Nanobody designs against a bacterial RidA family protein

The target was a bacterial RidA family protein: MSKEHFNPPSLFQSLAHGFSQAVSSGPGRTVYISGQTAWNAEREIVGGNDLERQTHEAFRNLKTAIEEARGTIDDIVAIRIYVVNYDSKAGSIVGKVLRQYFNAPKPPASTWVGVQALASPDFLIEIEAVAVIE

The starting nanobody, numbered sequentially like the target, was: QVQLQESGGGLVQAGGSLRLSCAASGNIISRAWNGWYRQAPGKEREFVASIDEDGILAYADSVKGRFTISRDNAKNTVYLQMNSLKPEDTAVYYCAVIVLDEDDPFMSSEYWGQGTQVTVSS

Backbone model:
């Protein structure tokens, strides 16, 4: 009700790509979610050196974090995705996984950037998010 | 160039049903994001339903439980079954087929139909 997703026809059709051009939220509890990687609780990489598998684990960890805050993945209004040594093929892999978590009609706003490295050399991807619950 | 042909629109009484079809001239439906949009007079075009290349379905809140999107890959056709129609469903309905580039996540080929009128009388 309070959250609106904007996808004006004058911009390219991002819903097919798993994100909205803009998202506004009404009043609510804002949750800032630290960047999630493919670490498990023991700081072991889940998925090895496989970008697709690390991406799935990072999204699974994101879901765990928002659920602990008593929200759901649908409460996420914006994400930022950091990919080590990004190229178009890596982007297509990440996009495929992203669309399993966020799809029409109400995906979050999204920014993707390539980075030279993340905090551990084993991380291929990191995903941070902002959610608004209520 | 791929062409989309919508059909199945028309005039129907409230509570009735219609089935829209969107046939593609190329073999693209199975590997595409397929969507239906609608535009009522004086309003912006709005999302109705989608089925992506993996078969994941999405619906606008206003149509959930009443509309069903499906596809037949062998016939290269996407369908929208519209049940329990209301006057507020009156709009031109557009089929969209969006083929994502395998090597560039922000490049795509977008194909749109000409639209088909659905009019729901009270």
């Amino acid at each position: 009700m309070s959250k609106e997703h904007f996808n004006p026809p004058s911009l390219f059709q991002s819903l097919a790509h798993g994100f909205s051009q803009a998202v506004s939220s009404g009043p609510g509890r804002t949750v800032y979610i630290s960047g999630q990687t493919a670490w498990n609780a023991e700081r072991e990489i889940v998925g090895g050196n496989d970008l697709e598998r690390q991406t799935h684990e990072a999204f699974r960890n994101l879901k765990t974090a928002i659920e602990e805050a008593r929200g759901t993945i649908d409460d996420i209004v914006a994400i930022r995705i950091y990919v080590v040594n990004y190229d178009s093929k890596a982007g297509s892999i990440v996009g495929k996984v992203l669309r399993q978590y966020f799809n029409a009609p109400k995906p979050p706003a999204s920014t993707w950037v390539g980075v030279q490295a993340l905090a551990s050399p084993d991380f291929l991807i990191e995903i941070e998010a902002v959610a608004v619950i209520e | 160039q791929v062409q989309l042909q919508e059909s199945g629109g028309g005039l129907v009484q409230a509570g009735g049903s219609l089935r829209l079809s969107c046939a593609a001239s190329g073999n693209i439906i199975s590997r595409a994001w397929n969507g239906w949009y609608r535009q009522a007079p004086g309003k912006e075009r709005e999302f109705v339903a989608s089925i992506d290349e993996d078969g994941i379905l999405a619906y606008a809140d206003s149509v959930k439980g009443r509309f069903t999107i499906s596809r037949d890959n062998a016939k290269n056709t996407v369908y929208l079954q519209m049940n329990s129609l209301k006057p507020e469903d009156t709009a031109v309905y557009y089929c969209a087929v969006i083929v994502l580039d395998e090597d560039d996540p922000f490049m795509s080929s977008e194909y749109w139909g000409q639209g088909t009128q659905v009019t729901v009388s009270s």

Every verdict on binding comes from a predicted interface, with structures and outcomes alike computed rather than measured.

The first variant, W33->F in the binder's CDR1, was predicted to be a neutral change. Tryptophan had packed against target L15 and A16, while phenylalanine touched A16 and A104. The smaller ring apparently served this nonpolar patch equally well, and the starting sequence remained the working design.

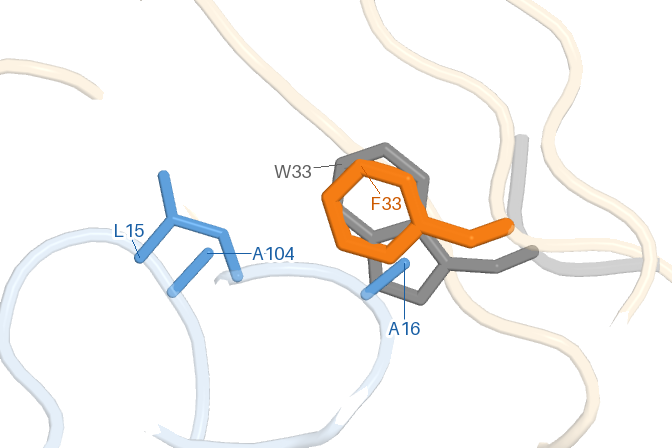
W33->F beside target L15, A16 and A104, with the old side chain gray, the new one orange and target residues blue. The close-ups each come from a single predicted structure, whose polar contacts are dashed; a bond that most other predictions lack is treated as absent in the text.

Combining W33->F with D52->N and D54->E in CDR2 and P105->A in CDR3 raised the predicted affinity. F33 reached target L15, A16 and A104 together. Positions 52 and 54 had lacked steady contacts, but N52 now brushed target R99 and N103, and E54 brushed K96 and Q100. Binder A105 kept proline's backbone hydrogen bond to target H17 and its packing on G91, while giving up S88, S92 and W112. No single swap could be credited, and all four entered the working design.

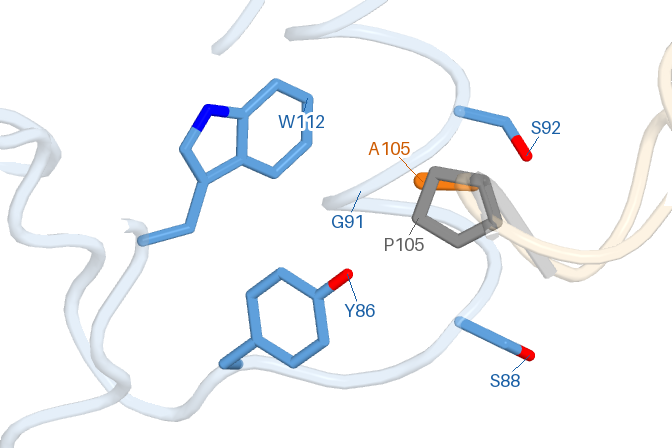
P105->A with target Y86, S88, G91, S92 and W112.

Against that design, the L100->I variant in CDR3 was probably an equally good binder. Isoleucine lost leucine's contact with target A16 but kept H17 and R99, which seemed sufficient for a side chain of this size. Leucine stayed.

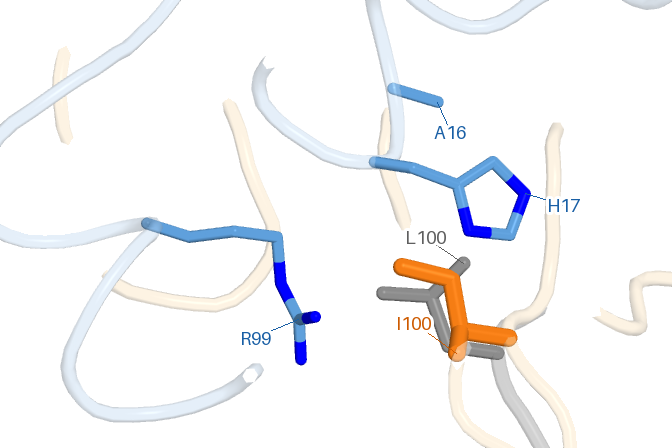
L100->I with target A16, H17 and R99.

Together, F33->T, E54->D, I56->R and E102->D were a large predicted setback. No reliable binding arrangement emerged, so new contacts could not be read. The swaps removed the ring at 33, shortened two acidic side chains, and put a positive charge where binder I56 had packed on target Q100, next to R99. Any could have contributed.

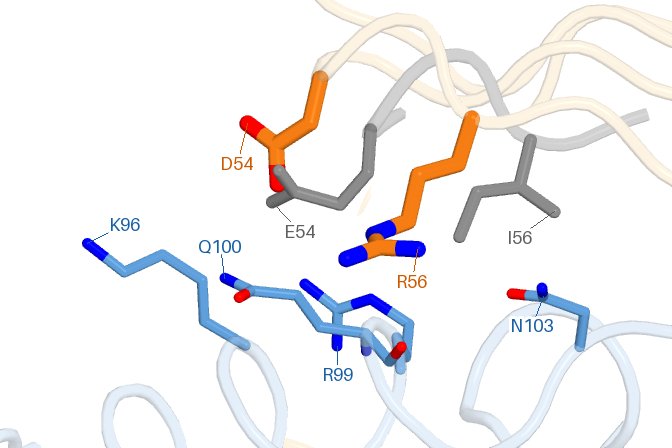
I56->R and E54->D with target K96, R99, Q100 and N103.

F33->V alone weakened the predicted binding. Valine touched only target A16, losing L15 and A104, presumably because it was too short to span the patch.

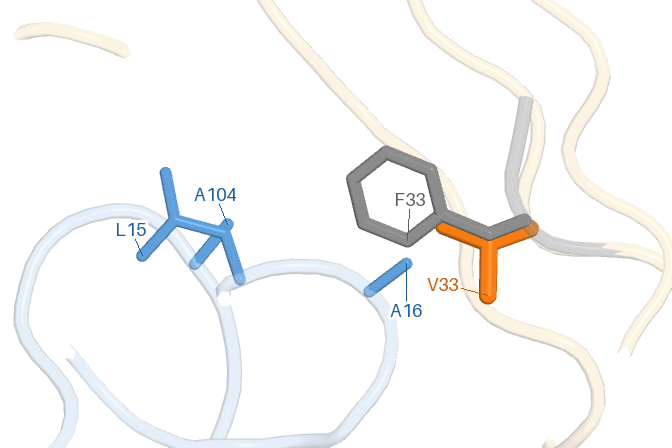
F33->V with target L15, A16 and A104.

Compared with the working design, the E53->V variant in CDR2 was probably the stronger binder. Glutamate had packed against target R99 and formed a salt bridge with it, whereas valine only grazed it. Binder E54 took over the salt bridge, so the arginine still had a partner and may have been better served from that position. V53 was carried forward.

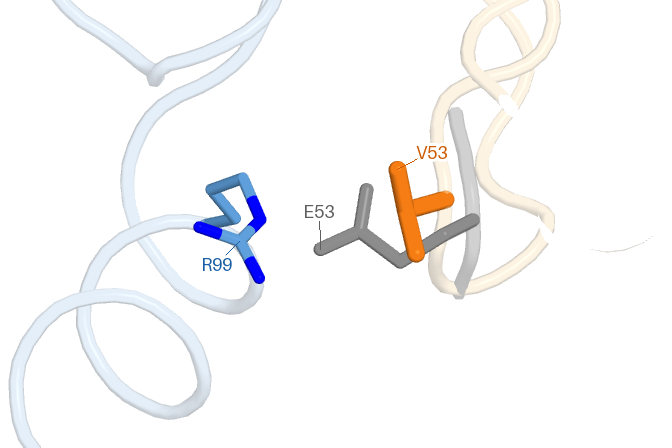
E53->V with target R99.

The set A58->D, L100->I, D103->G and S108->V was a severe setback in the prediction and left the docking uncertain. Binder A58 had packed on target A104, the backbone of binder D103 had bonded to target S88, and binder S108 had hydrogen-bonded to target H17. Since L100->I had been tolerated earlier, the added charge, looser loop or missing hydroxyl seemed likelier causes.

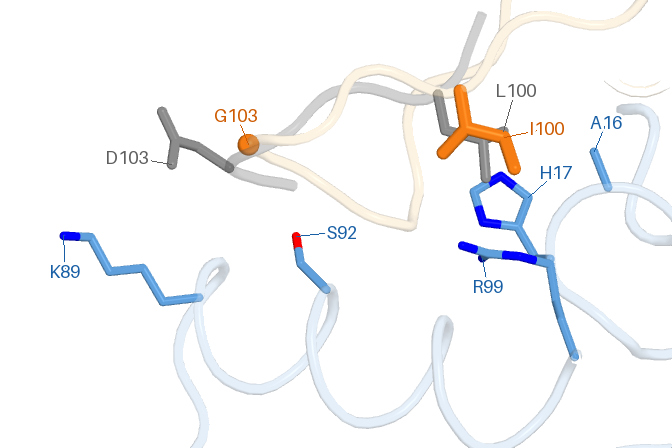
L100->I and D103->G with target A16, H17, K89, S92 and R99.

E54->K, I56->L, Y59->W and L100->A together made the binder far weaker in the model, which found no convincing complex. Lysine reversed the charge that had paired with target R99, and alanine removed most of the side chain lying against target H17 and R99. Both were plausible causes, though inseparable from the other two swaps.

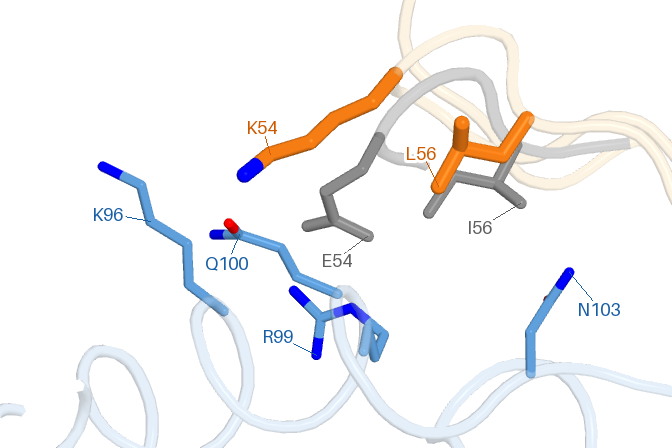
E54->K and I56->L, laid onto the earlier design's pose, with target K96, R99, Q100 and N103.

Relative to the working design, the variant with I56->S, A58->K, E102->Y and D103->Q was expected to bind much more weakly. Its placement on the target was unresolved. Serine shortened the side chain that had packed on target Q100, and lysine added bulk and charge beside target A104. Binder residues 102 and 103 had bonded to target S92 and S88 through their backbones, so any harm there may have been indirect.

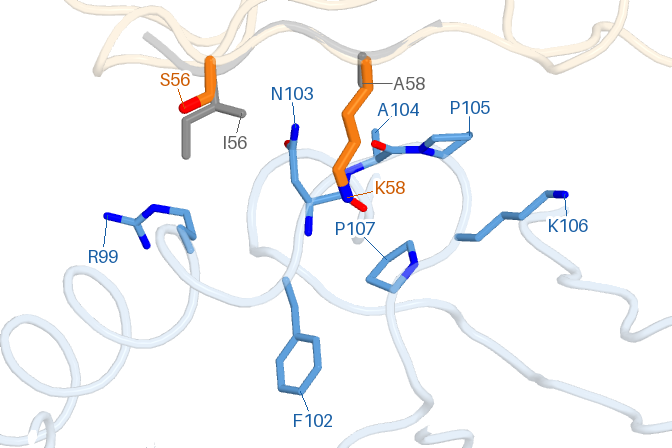
A58->K and I56->S, laid onto the earlier design's pose, with target R99, F102, N103, A104, P105, K106 and P107.

A58->G in CDR2 was a predicted improvement. Alanine had packed on target A104, while glycine only skimmed N103, A104 and P105. Neighboring binder L57 gained a backbone hydrogen bond to target N103, suggesting that losing the methyl group let the strand settle closer to this target loop. G58 joined the working design.

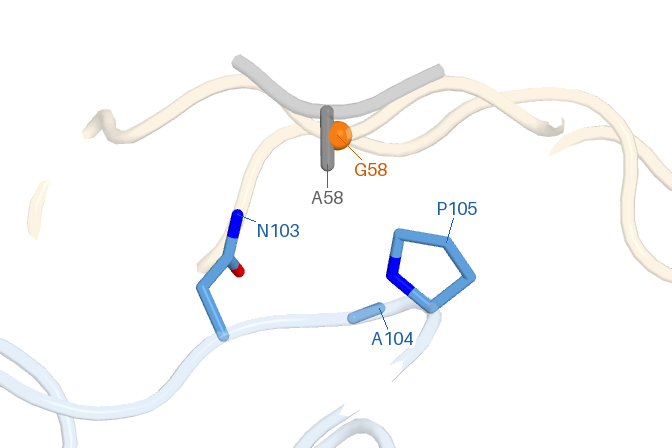
A58->G with target N103, A104 and P105.

N52->F sharply reduced the predicted affinity. By now the binder's asparagine was hydrogen-bonding to target N103 and the backbone of R99. Phenylalanine packed on R99, N103 and A104 but could make neither bond. Binder F33 also lost target L15, and E54 lost its packing on R99 and Q100, as though the ring had pushed its neighbors away.

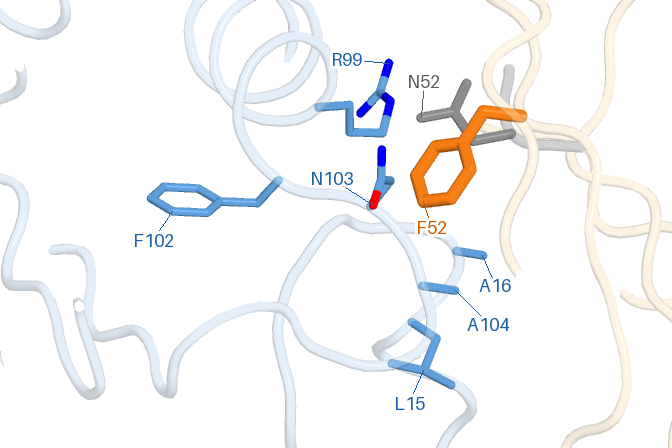
N52->F with target L15, A16, R99, F102, N103 and A104.

Set against the working design, the F33->L variant was probably a far weaker binder. Leucine kept only target A16 of the ring's three partners. Binder F47 also lost target L15, and binder I98 and W112 lost target Q13. Hydrophobic character alone apparently could not hold this region together.

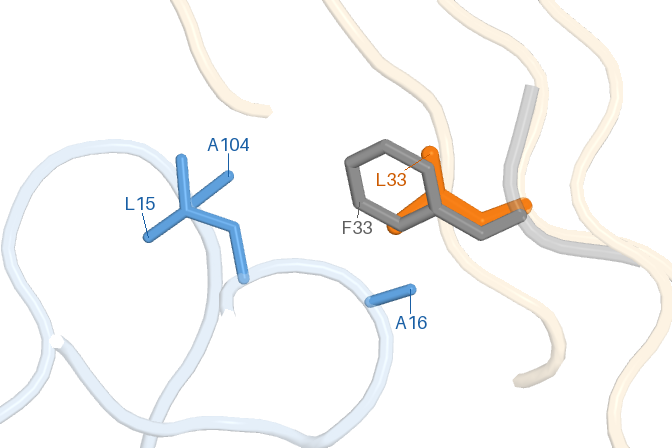
F33->L with target L15, A16 and A104.

F33->E was a large computed setback. Glutamate likewise touched only target A16, and the same surrounding contacts with L15 and Q13 disappeared. A charge probably suited this nonpolar patch poorly, but the resemblance to leucine pointed to the missing ring as the shared problem.

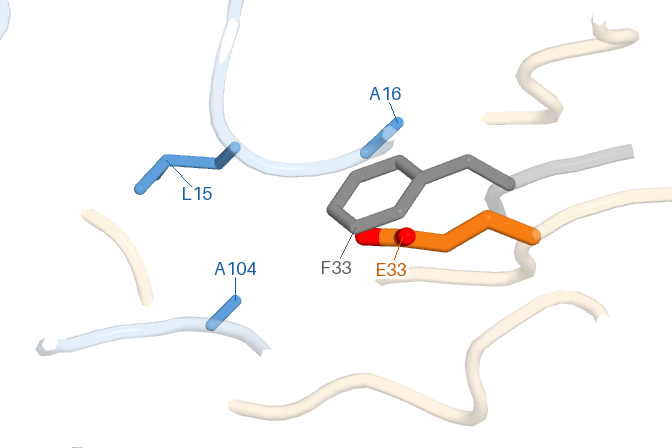
F33->E with target L15, A16 and A104.

L100->F left the binder weaker in the prediction. The ring retained leucine's contacts with target A16, H17 and R99, and binder D103 gained packing on target K89, but F33 lost target L15. The added bulk may have shifted the neighboring patch.

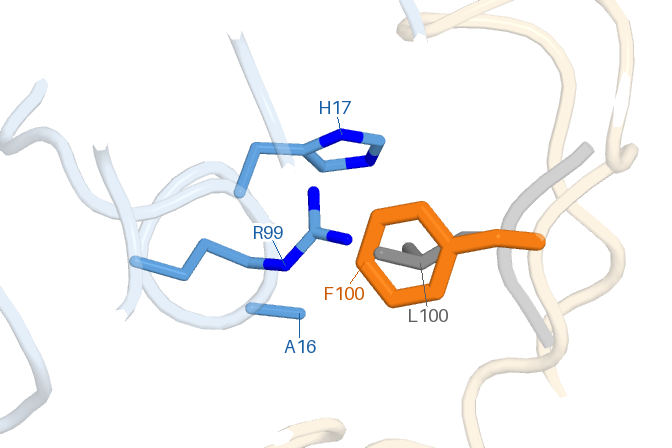
L100->F with target A16, H17 and R99.

Beside the working design, the variant with S50->K, Y59->W, F106->Y and S108->N was probably much weaker, and yielded no dependable complex. Binder S50 had lightly touched target N103 and A104, where lysine might not fit, and tyrosine added a hydroxyl where binder F106 had packed on target F19 and W112. The other two positions had made only glancing contacts. The cause could not be isolated.

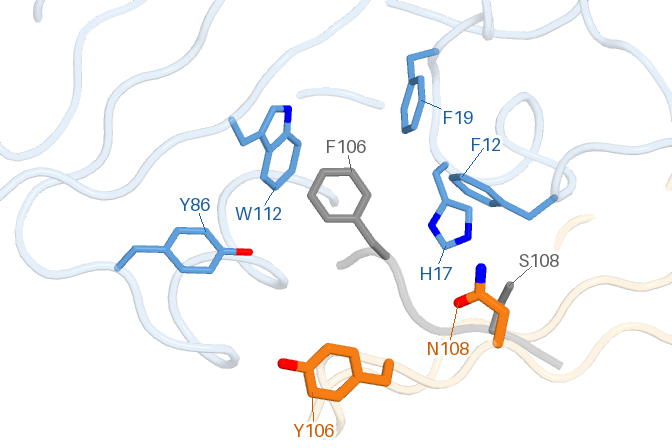
F106->Y and S108->N, laid onto the earlier design's pose, with target F12, H17, F19, Y86 and W112.

F33->Q was a predicted setback. Glutamine held only target A16, while binder F47 lost target L15 and binder W112 lost target Q13. Binder I98 kept its contact with Q13, which may partly explain a milder decline than with glutamate or leucine.

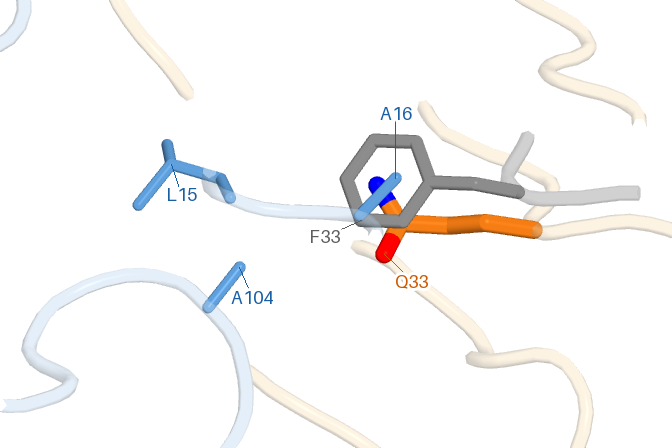
F33->Q with target L15, A16 and A104.

F33->I greatly lowered the predicted binding strength. Isoleucine also reached only target A16, and binder F47, I56 and I98 lost target L15, Q100 and Q13, respectively. The contacts did not establish why it fared worse than the similar valine, which had been tried on an earlier design.

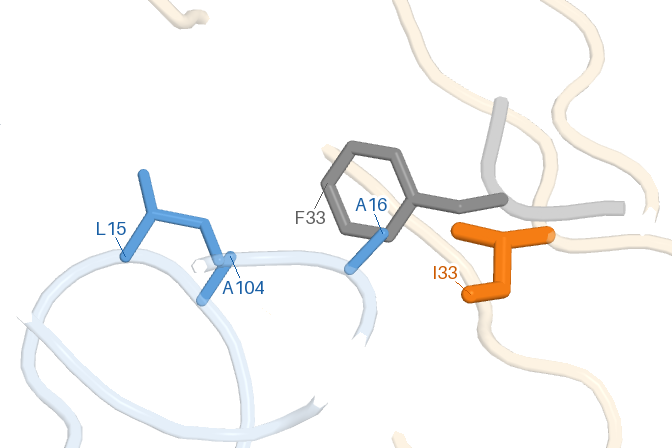
F33->I with target L15, A16 and A104.

The best design overall carried W33->F, D52->N, E53->V, D54->E, A58->G and P105->A. It was predicted to bind far better than the start, although its modelled interface was only moderately certain.

Its sequence was: QVQLQESGGGLVQAGGSLRLSCAASGNIISRAFNGWYRQAPGKEREFVASINVEGILGYADSVKGRFTISRDNAKNTVYLQMNSLKPEDTAVYYCAVIVLDEDDAFMSSEYWGQGTQVTVSS

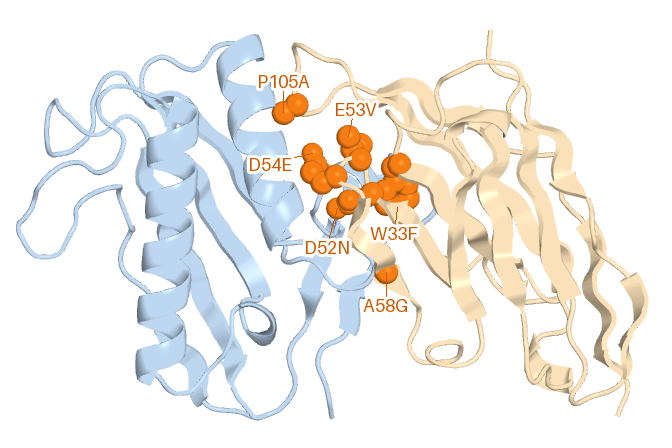
The whole final complex, with the target pale blue, the binder pale orange and side chains that differ from the start as orange spheres.

For this target, the predictions favored an aromatic ring at binder position 33, spanning target L15, A16 and A104 with binder F47 alongside. Phenylalanine and tryptophan performed alike when compared directly, and every nonaromatic replacement did worse. In CDR2 they favored a small hydrogen-bonding side chain at 52 for target R99 and N103, valine at 53 with glutamate at 54 to pair with R99, and glycine at 58, which appeared to let the binder backbone reach N103. Binder position 100 suited leucine or isoleucine against target H17 and R99.

The final model also relied on contacts never tested singly: binder I56 on target Q100 and N103, binder D61 paired with target K106, binder F106 on target F19 and W112, CDR3 backbone bonds to target H17, S88 and S92, and binder Y37, I98, E110 and W112 around target Q13. The predictions argued against losing the ring at binder position 33 or adding phenylalanine at 52 or 100. Positive charges at binder positions 50, 54, 56 and 58 also looked risky, though that evidence came only from variants with several swaps.